# Mutations in a helical minibinder against an ApaG domain protein

The binder covered a stretch of β-sheet and its flanking loops on an ApaG domain-containing protein from Moritella. Valine, isoleucine and aromatic side chains shared this surface with small polar residues and scattered charges.

Target sequence: MVSVADSFTLIIDTEYVEEVSVPAQHRYFFTYTITLTNPLSQSVNLSSIQLLLTDSDGTVSELNNPFQDNDYLISSQQDFCYSNDIITHSPLSIVQGKIELQLNASELVVITVEPFRLVTPNLLH

Starting binder, with 66 residues and three helices: SLKEDVKDLGEDFEKEQKEVGKKNKGQPNAEQLEEIKKAHIKGMIRLYKKYGPAFQEEYEKYFKNQ

Predicted structure:
Amino acid sequence: MVSVADSFTLIIDTEYVEEVSVPAQHRYFFTYTITLTNPLSQSVNLSSIQLLLTDSDGTVSELNNPFQDNDYLISSQQDFCYSNDIITHSPLSIVQGKIELQLNASELVVITVEPFRLVTPNLLH
Amino acid sequence: SLKEDVKDLGEDFEKEQKEVGKKNKGQPNAEQLEEIKKAHIKGMIRLYKKYGPAFQEEYEKYFKNQ
């Protein structure tokens, strides 16, 4: 049996922005892009994106929730695409969390954001 | 000023995504979003060139205060 949450497609892409990163100061700039596809025959409200950043030293910080004031409606069969920045203090960090969708007044669906790495190209070699 | 330029940069990034999304009756498509990201990175590079390392410090403060 596939849950409603499992039917949503979530893709996360990340990019290291070397041009504005300053490793000597422990500042590493990344962008991320979230693509969430609504497979349902009805619209859903995206009400929150809650992400936690865990740096290499174990420090955990909350990333900003872009929907503090407003929900966003995702029409049937449409994508929600969103990009923002993350500034880390180490060349390797982990991001994880959840996305909350409101199907109607009484139904909440939680999409798990599986852990993904923010890593500089140097560490990939 | 550095503070104001950083605020404008961050707000313009979010605003452009919303404005393009309104024209699509939803969200930017992948090509549009990539163009918005490229412009944003170029803006970051411009401010880094203008203000040096102070840009990164101020931008981090901007994110914590959002």

Every structure here was computed rather than measured, and every effect reflects how a predicted interface was rated. Each design was built on, and compared with, the best sequence so far, called the parent sequence.

## Design 1: Met44Ala

Met44, in the binder's second helix, lay against target Val20 and Phe29. With alanine there, the modelled interface improved, and this design became the parent sequence.

Ala44 hardly reached either residue, but binder Ile45 now met target Val20, and binder Gln56 and Tyr59 met target Ile87. Removing bulk may have let the helices settle better, despite losses that included the salt bridge from binder Lys37 to target Glu15.

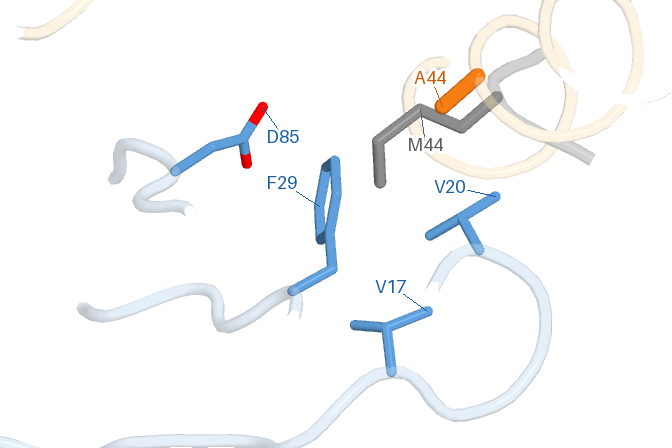
Met44Ala, with the old side chain in gray, the new one in orange, and target Val17, Val20, Phe29 and Asp85 in blue. Each close-up shows one of several predicted models, with close polar atoms joined by dashes; the discussion ignores those that don't recur across predictions.

## Design 2: Phe63Leu

In the binder's third helix, Phe63 rested on target Asp85. Predicted affinity rose with leucine, and the mutation was carried forward.

Leu63 contacted both Asp85 and Ile87 of the target, while binder Gln66 gained a hydrogen bond to target Asn84. A smaller, branched side chain probably fitted this strand better than a flat ring.

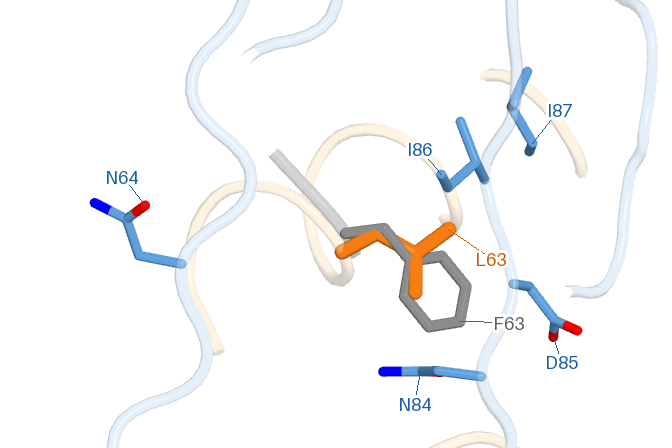
Phe63Leu beside target Asn64, Asn84, Asp85 and Ile87.

## Design 3: Gln56Thr

Gln56, also in the third helix, hydrogen-bonded to the backbone of target Val20 and leaned on target Val22 and Arg27. Threonine performed about equally in silico, so the parent sequence stayed.

Thr56 made all three contacts, suggesting that a short polar side chain was enough here.

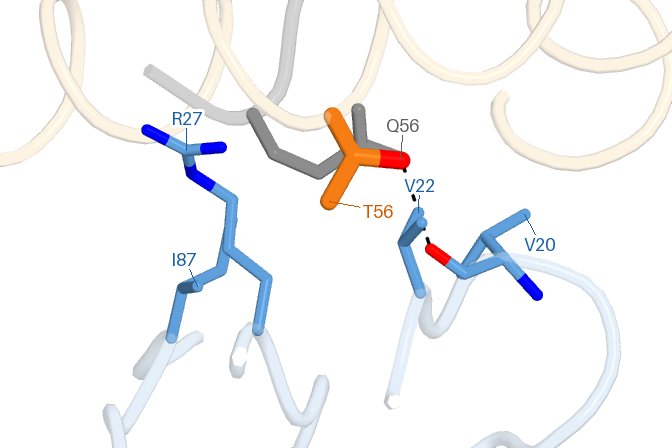
Gln56Thr with target Val20, Val22, Arg27 and Ile87.

## Design 4: Gln27Ser/Ala30Lys/Leu33Ile/Gln56Thr

Binder loop residue Gln27 lay on target Phe80. In the second helix, Ala30 had no steady partner and Leu33 touched target Ser83, while Gln56 in the third held the target's Val20 loop. This design outperformed the parent sequence in silico, and all four mutations were kept.

Ser27 retained Phe80 and added a hydrogen bond to the backbone of target Cys81, a residue that binder Lys30 grazed. Ile33 spread across target Thr33, Cys81, Tyr82 and Ser83, and Thr56 preserved glutamine's contacts. Since Gln56Thr alone had been neutral, a closer fit around Cys81 seems the likelier cause, though no single mutation can be credited.

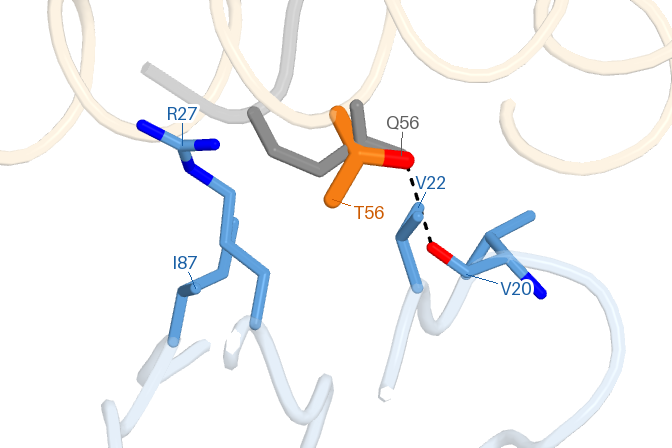
Gln56Thr, one of the four mutations, with target Val20, Val22, Arg27 and Ile87.

## Design 5: Glu14Arg/Lys18Phe/Tyr48Val/Asn65Asp

In the binder's first helix, Glu14 brushed target Pro66 and Tyr82, and Lys18 brushed target Tyr72. Tyr48 in the second covered target Val20 and Val22, and Asn65 in the third just reached target Asn64. Predicted affinity held steady, and the set was not adopted.

Phe18 settled against target Asn70 and Tyr72, Val48 lost Val22, and Arg14 and Asp65 remained marginal. The changes may have cancelled, or each may have mattered little.

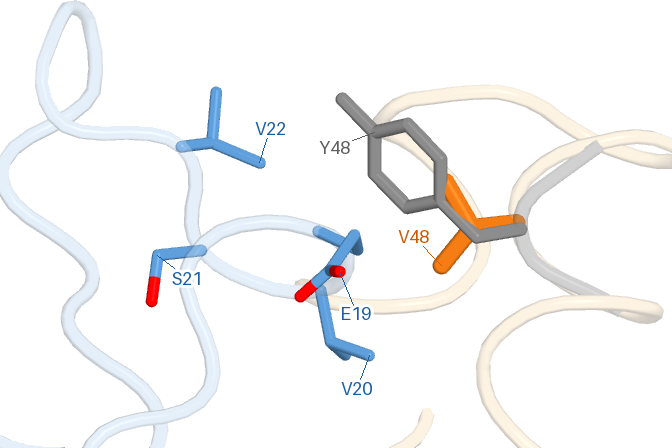
Tyr48Val from this set, beside target Glu19, Val20, Ser21 and Val22.

## Design 6: Gly26Trp

Gly26, in the loop after the binder's first helix, lightly touched target Tyr72 and Leu73. Tryptophan was predicted to weaken binding and was discarded.

The indole only skimmed target Ser75. Neighbouring binder Ser27 lost its contact with target Phe80 and its hydrogen bond to Cys81, bonding instead to the backbone of target Asp79. The large ring probably displaced the loop, at a cost that new contacts with target Pro66 did not repay.

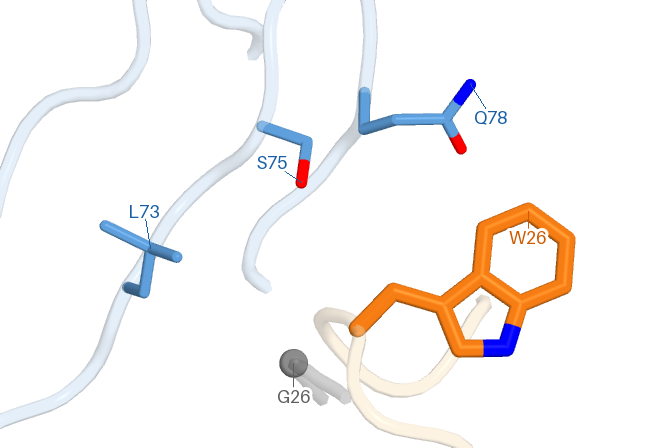
Gly26Trp near target Leu73, Ser75 and Gln78.

## Design 7: Glu4Lys/Gln17Ile/Asn29Thr/Tyr48Phe

In the binder's first helix, Glu4 had no lasting target contact and Gln17 hydrogen-bonded to the backbone of target Ser83. Binder loop residue Asn29 grazed target Cys81, and Tyr48 covered the two target valines. The modelled interface neither improved nor deteriorated, leaving the parent sequence in place.

Ile17 gave up the hydrogen bond, Phe48 kept both valines, and Lys4 and Thr29 resembled their predecessors in making little or no contact. A new salt bridge from binder Lys30 to target Asp13 may have offset the loss.

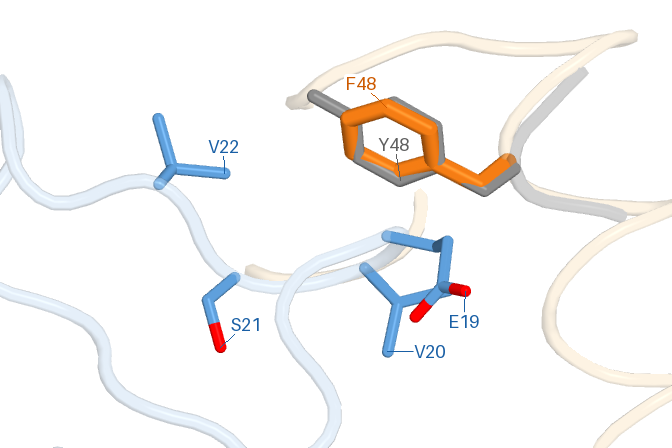
Tyr48Phe from this set, with target Glu19, Val20, Ser21 and Val22.

## Design 8: Tyr48Ile

Binder Tyr48, over target Val20 and Val22, was next changed alone. Isoleucine was expected to make little difference to affinity and was not retained.

Ile48 reached only Val20, so the ring's contact with Val22 appeared dispensable, perhaps because binder Pro53 and Thr56 also covered that valine.

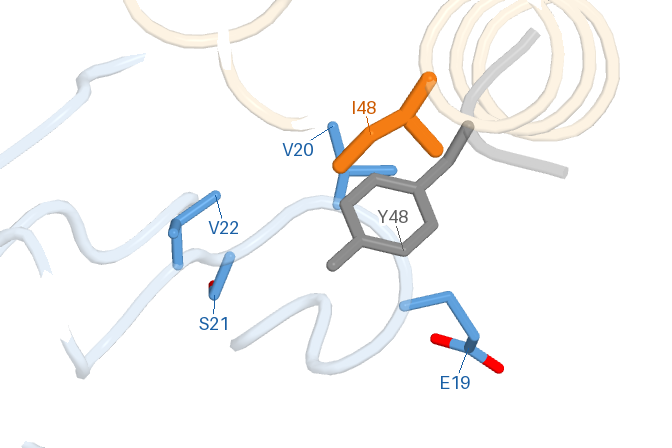
Tyr48Ile beside target Glu19, Val20, Ser21 and Val22.

## Design 9: Phe13Tyr

Phe13, in the binder's first helix, sat against target Ser83 and Asn84. The tyrosine design roughly matched the parent sequence in silico and did not replace it.

Tyr13 kept Ser83 but lost Asn84. Its added hydroxyl apparently found no useful partner on the target.

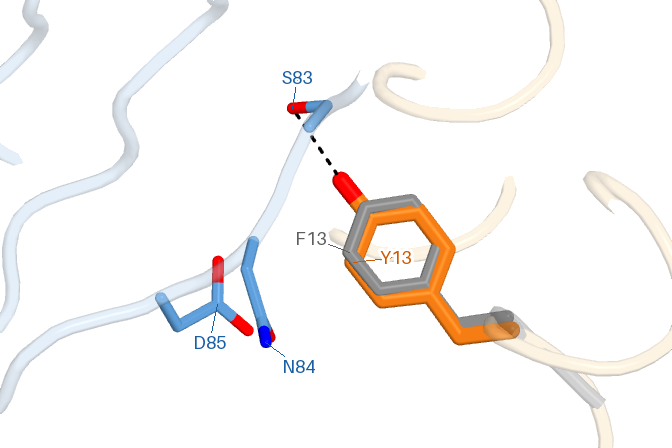
Phe13Tyr with target Ser83, Asn84 and Asp85.

## Design 10: Leu63Gln

Binder Leu63 contacted target Asp85 and Ile87, and its backbone hydrogen-bonded to target Asn64. Glutamine left predicted affinity about level, and leucine stayed.

Gln63 lost Ile87 but added a hydrogen bond to the backbone of Asp85, plausibly an even trade of nonpolar for polar contact.

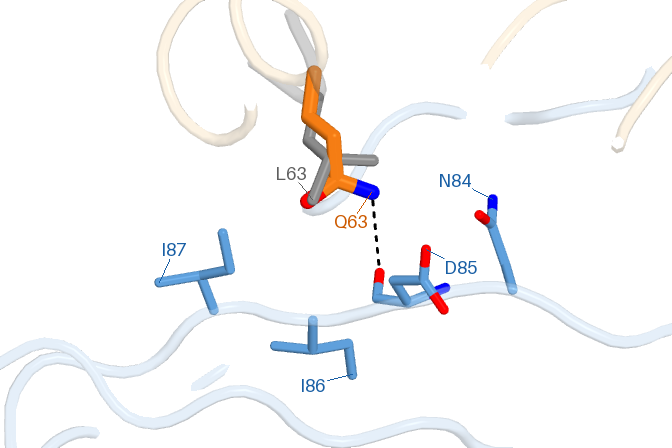
Leu63Gln along target Asn84, Asp85, Ile86 and Ile87.

## Design 11: Ser1Asn/Glu14Lys/Lys30Pro/Glu31Lys

The binder's terminal Ser1 and second-helix Glu31 lacked steady target contacts. Its Glu14 skimmed target Pro66 and Tyr82, and its Lys30 skimmed target Cys81. No clear change in binding was predicted, and none of the four was kept.

Pro30 nestled against Cys81, while the other three had no steady partner. Proline was probably tolerated because it lay near the start of the helix, where its missing amide hydrogen costs little.

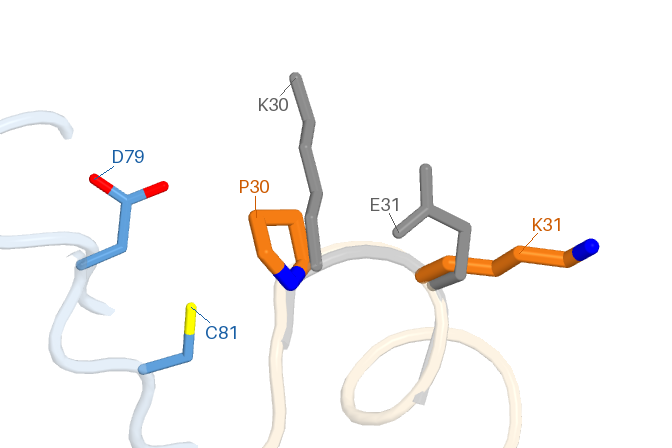
Lys30Pro/Glu31Lys near target Asp79 and Cys81.

## Design 12: Phe13Thr

This mutation removed the ring of binder Phe13 from target Ser83 and Asn84. The modelled interface fared much as before, and the parent sequence stood.

Thr13 made no steady target contact, but binder Glu14 now pressed on target Pro66 and Tyr82. Either the ring contributed little or such adjustments compensated.

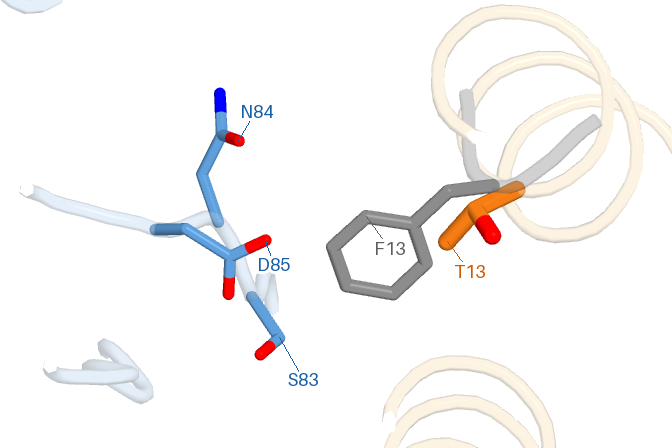
Phe13Thr with target Ser83, Asn84 and Asp85.

## Design 13: Tyr48Val

Binder Tyr48, spanning target Val20 and Val22, became valine without the other mutations of design 5. Predicted affinity hardly moved, and tyrosine remained in the parent sequence.

Like isoleucine, valine held only Val20, which again suggested that a modest nonpolar side chain sufficed.

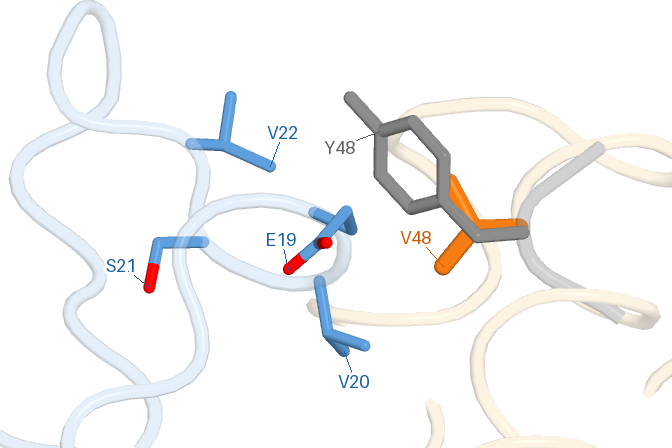
Tyr48Val with target Glu19, Val20, Ser21 and Val22.

## Design 14: Asn29Ile

Asn29, in the binder's loop, made glancing contact with target Cys81. Isoleucine was expected neither to enhance nor to reduce affinity and was set aside.

Ile29 only brushed target Asp79 and Cys81. Binder Ser27 lost its hold on target Phe80 and Cys81, while binder Lys18 engaged target Pro66 and Phe67 and binder Lys30 paired with target Asp13. These gains may have compensated, and the result cautions against blaming the Gly26Trp outcome on Ser27 alone.

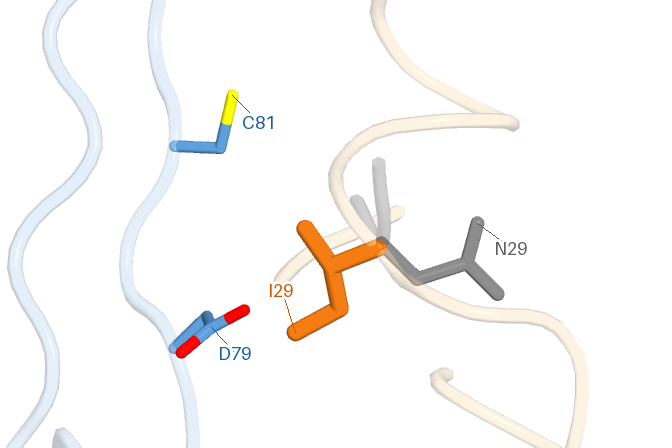
Asn29Ile near target Asp79 and Cys81.

## Design 15: Gly26Ser

Binder Gly26 lay at the fringe of target Tyr72 and Leu73. With serine, the design was on a par with the parent sequence in silico, so glycine stayed.

Ser26 hydrogen-bonded to the backbone of Leu73 without evident benefit. Unlike tryptophan, it was presumably small enough to leave the loop undisturbed.

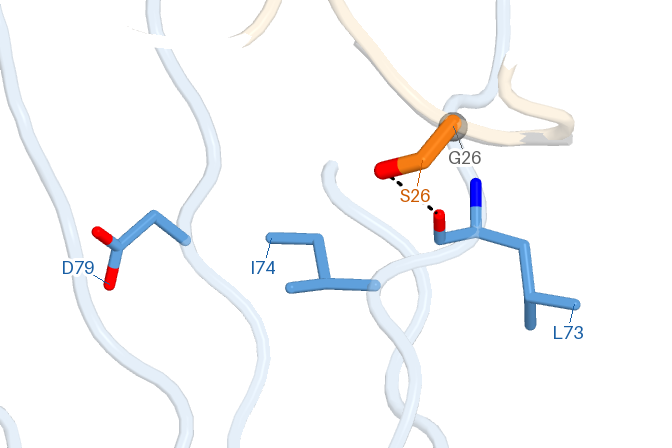
Gly26Ser beside target Leu73, Ile74 and Asp79.

## Design 16: Glu57Gln

Glu57, in the binder's third helix, lay alongside target Arg27. Removing its charge had no clear effect on predicted binding, and the mutation was not taken up.

Gln57 made the same contact. The charge probably mattered little because binder Glu60 supplied the salt bridge to that arginine.

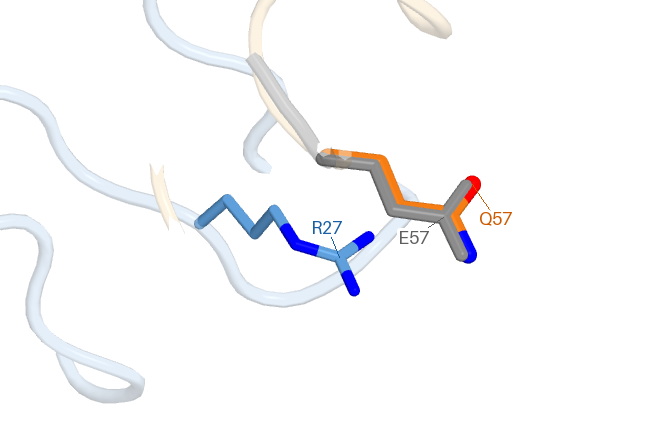
Glu57Gln with target Arg27.

## The best design and what the predictions favor

Design 4 was the best overall. It carried Gln27Ser/Ala30Lys/Leu33Ile/Met44Ala/Gln56Thr/Phe63Leu, far outperformed the starting binder in silico, and had a confidently predicted interface.

Its sequence: SLKEDVKDLGEDFEKEQKEVGKKNKGSPNKEQIEEIKKAHIKGAIRLYKKYGPAFTEEYEKYLKNQ

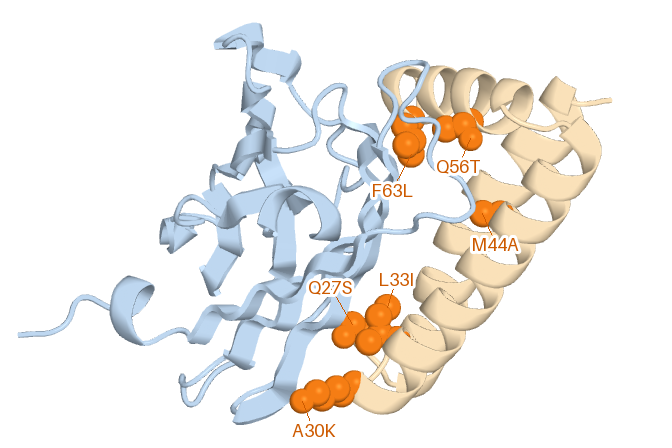
The whole complex, with the target in pale blue, the binder in pale orange, and side chains that differ from the start as orange spheres.

Against this sheet, the predictions favor compact nonpolar side chains: alanine at binder position 44, near target Val20 and Phe29, and leucine at 63, over target Asp85 and Ile87, where glutamine did about as well. Around target Phe80 to Ser83 they favor binder Ser27 and Ile33, although these were tested only within a group.

The modelled interface also rested on residues that were never varied. Binder His40 and Tyr59 hydrogen-bonded to target Asp85, and binder Ile41 covered target Val17 and Thr31. Binder Glu60 paired with target Arg27, and the salt bridge from binder Lys37 to target Glu15 was present in the final model.

Binder position 56 accepted either glutamine or threonine as a hydrogen-bond donor to the target backbone, position 48 took aromatic or branched nonpolar residues, and position 13 did not need a ring. The predictions favor keeping position 26 small, and avoiding the bulk of tryptophan there, methionine at 44 and phenylalanine at 63.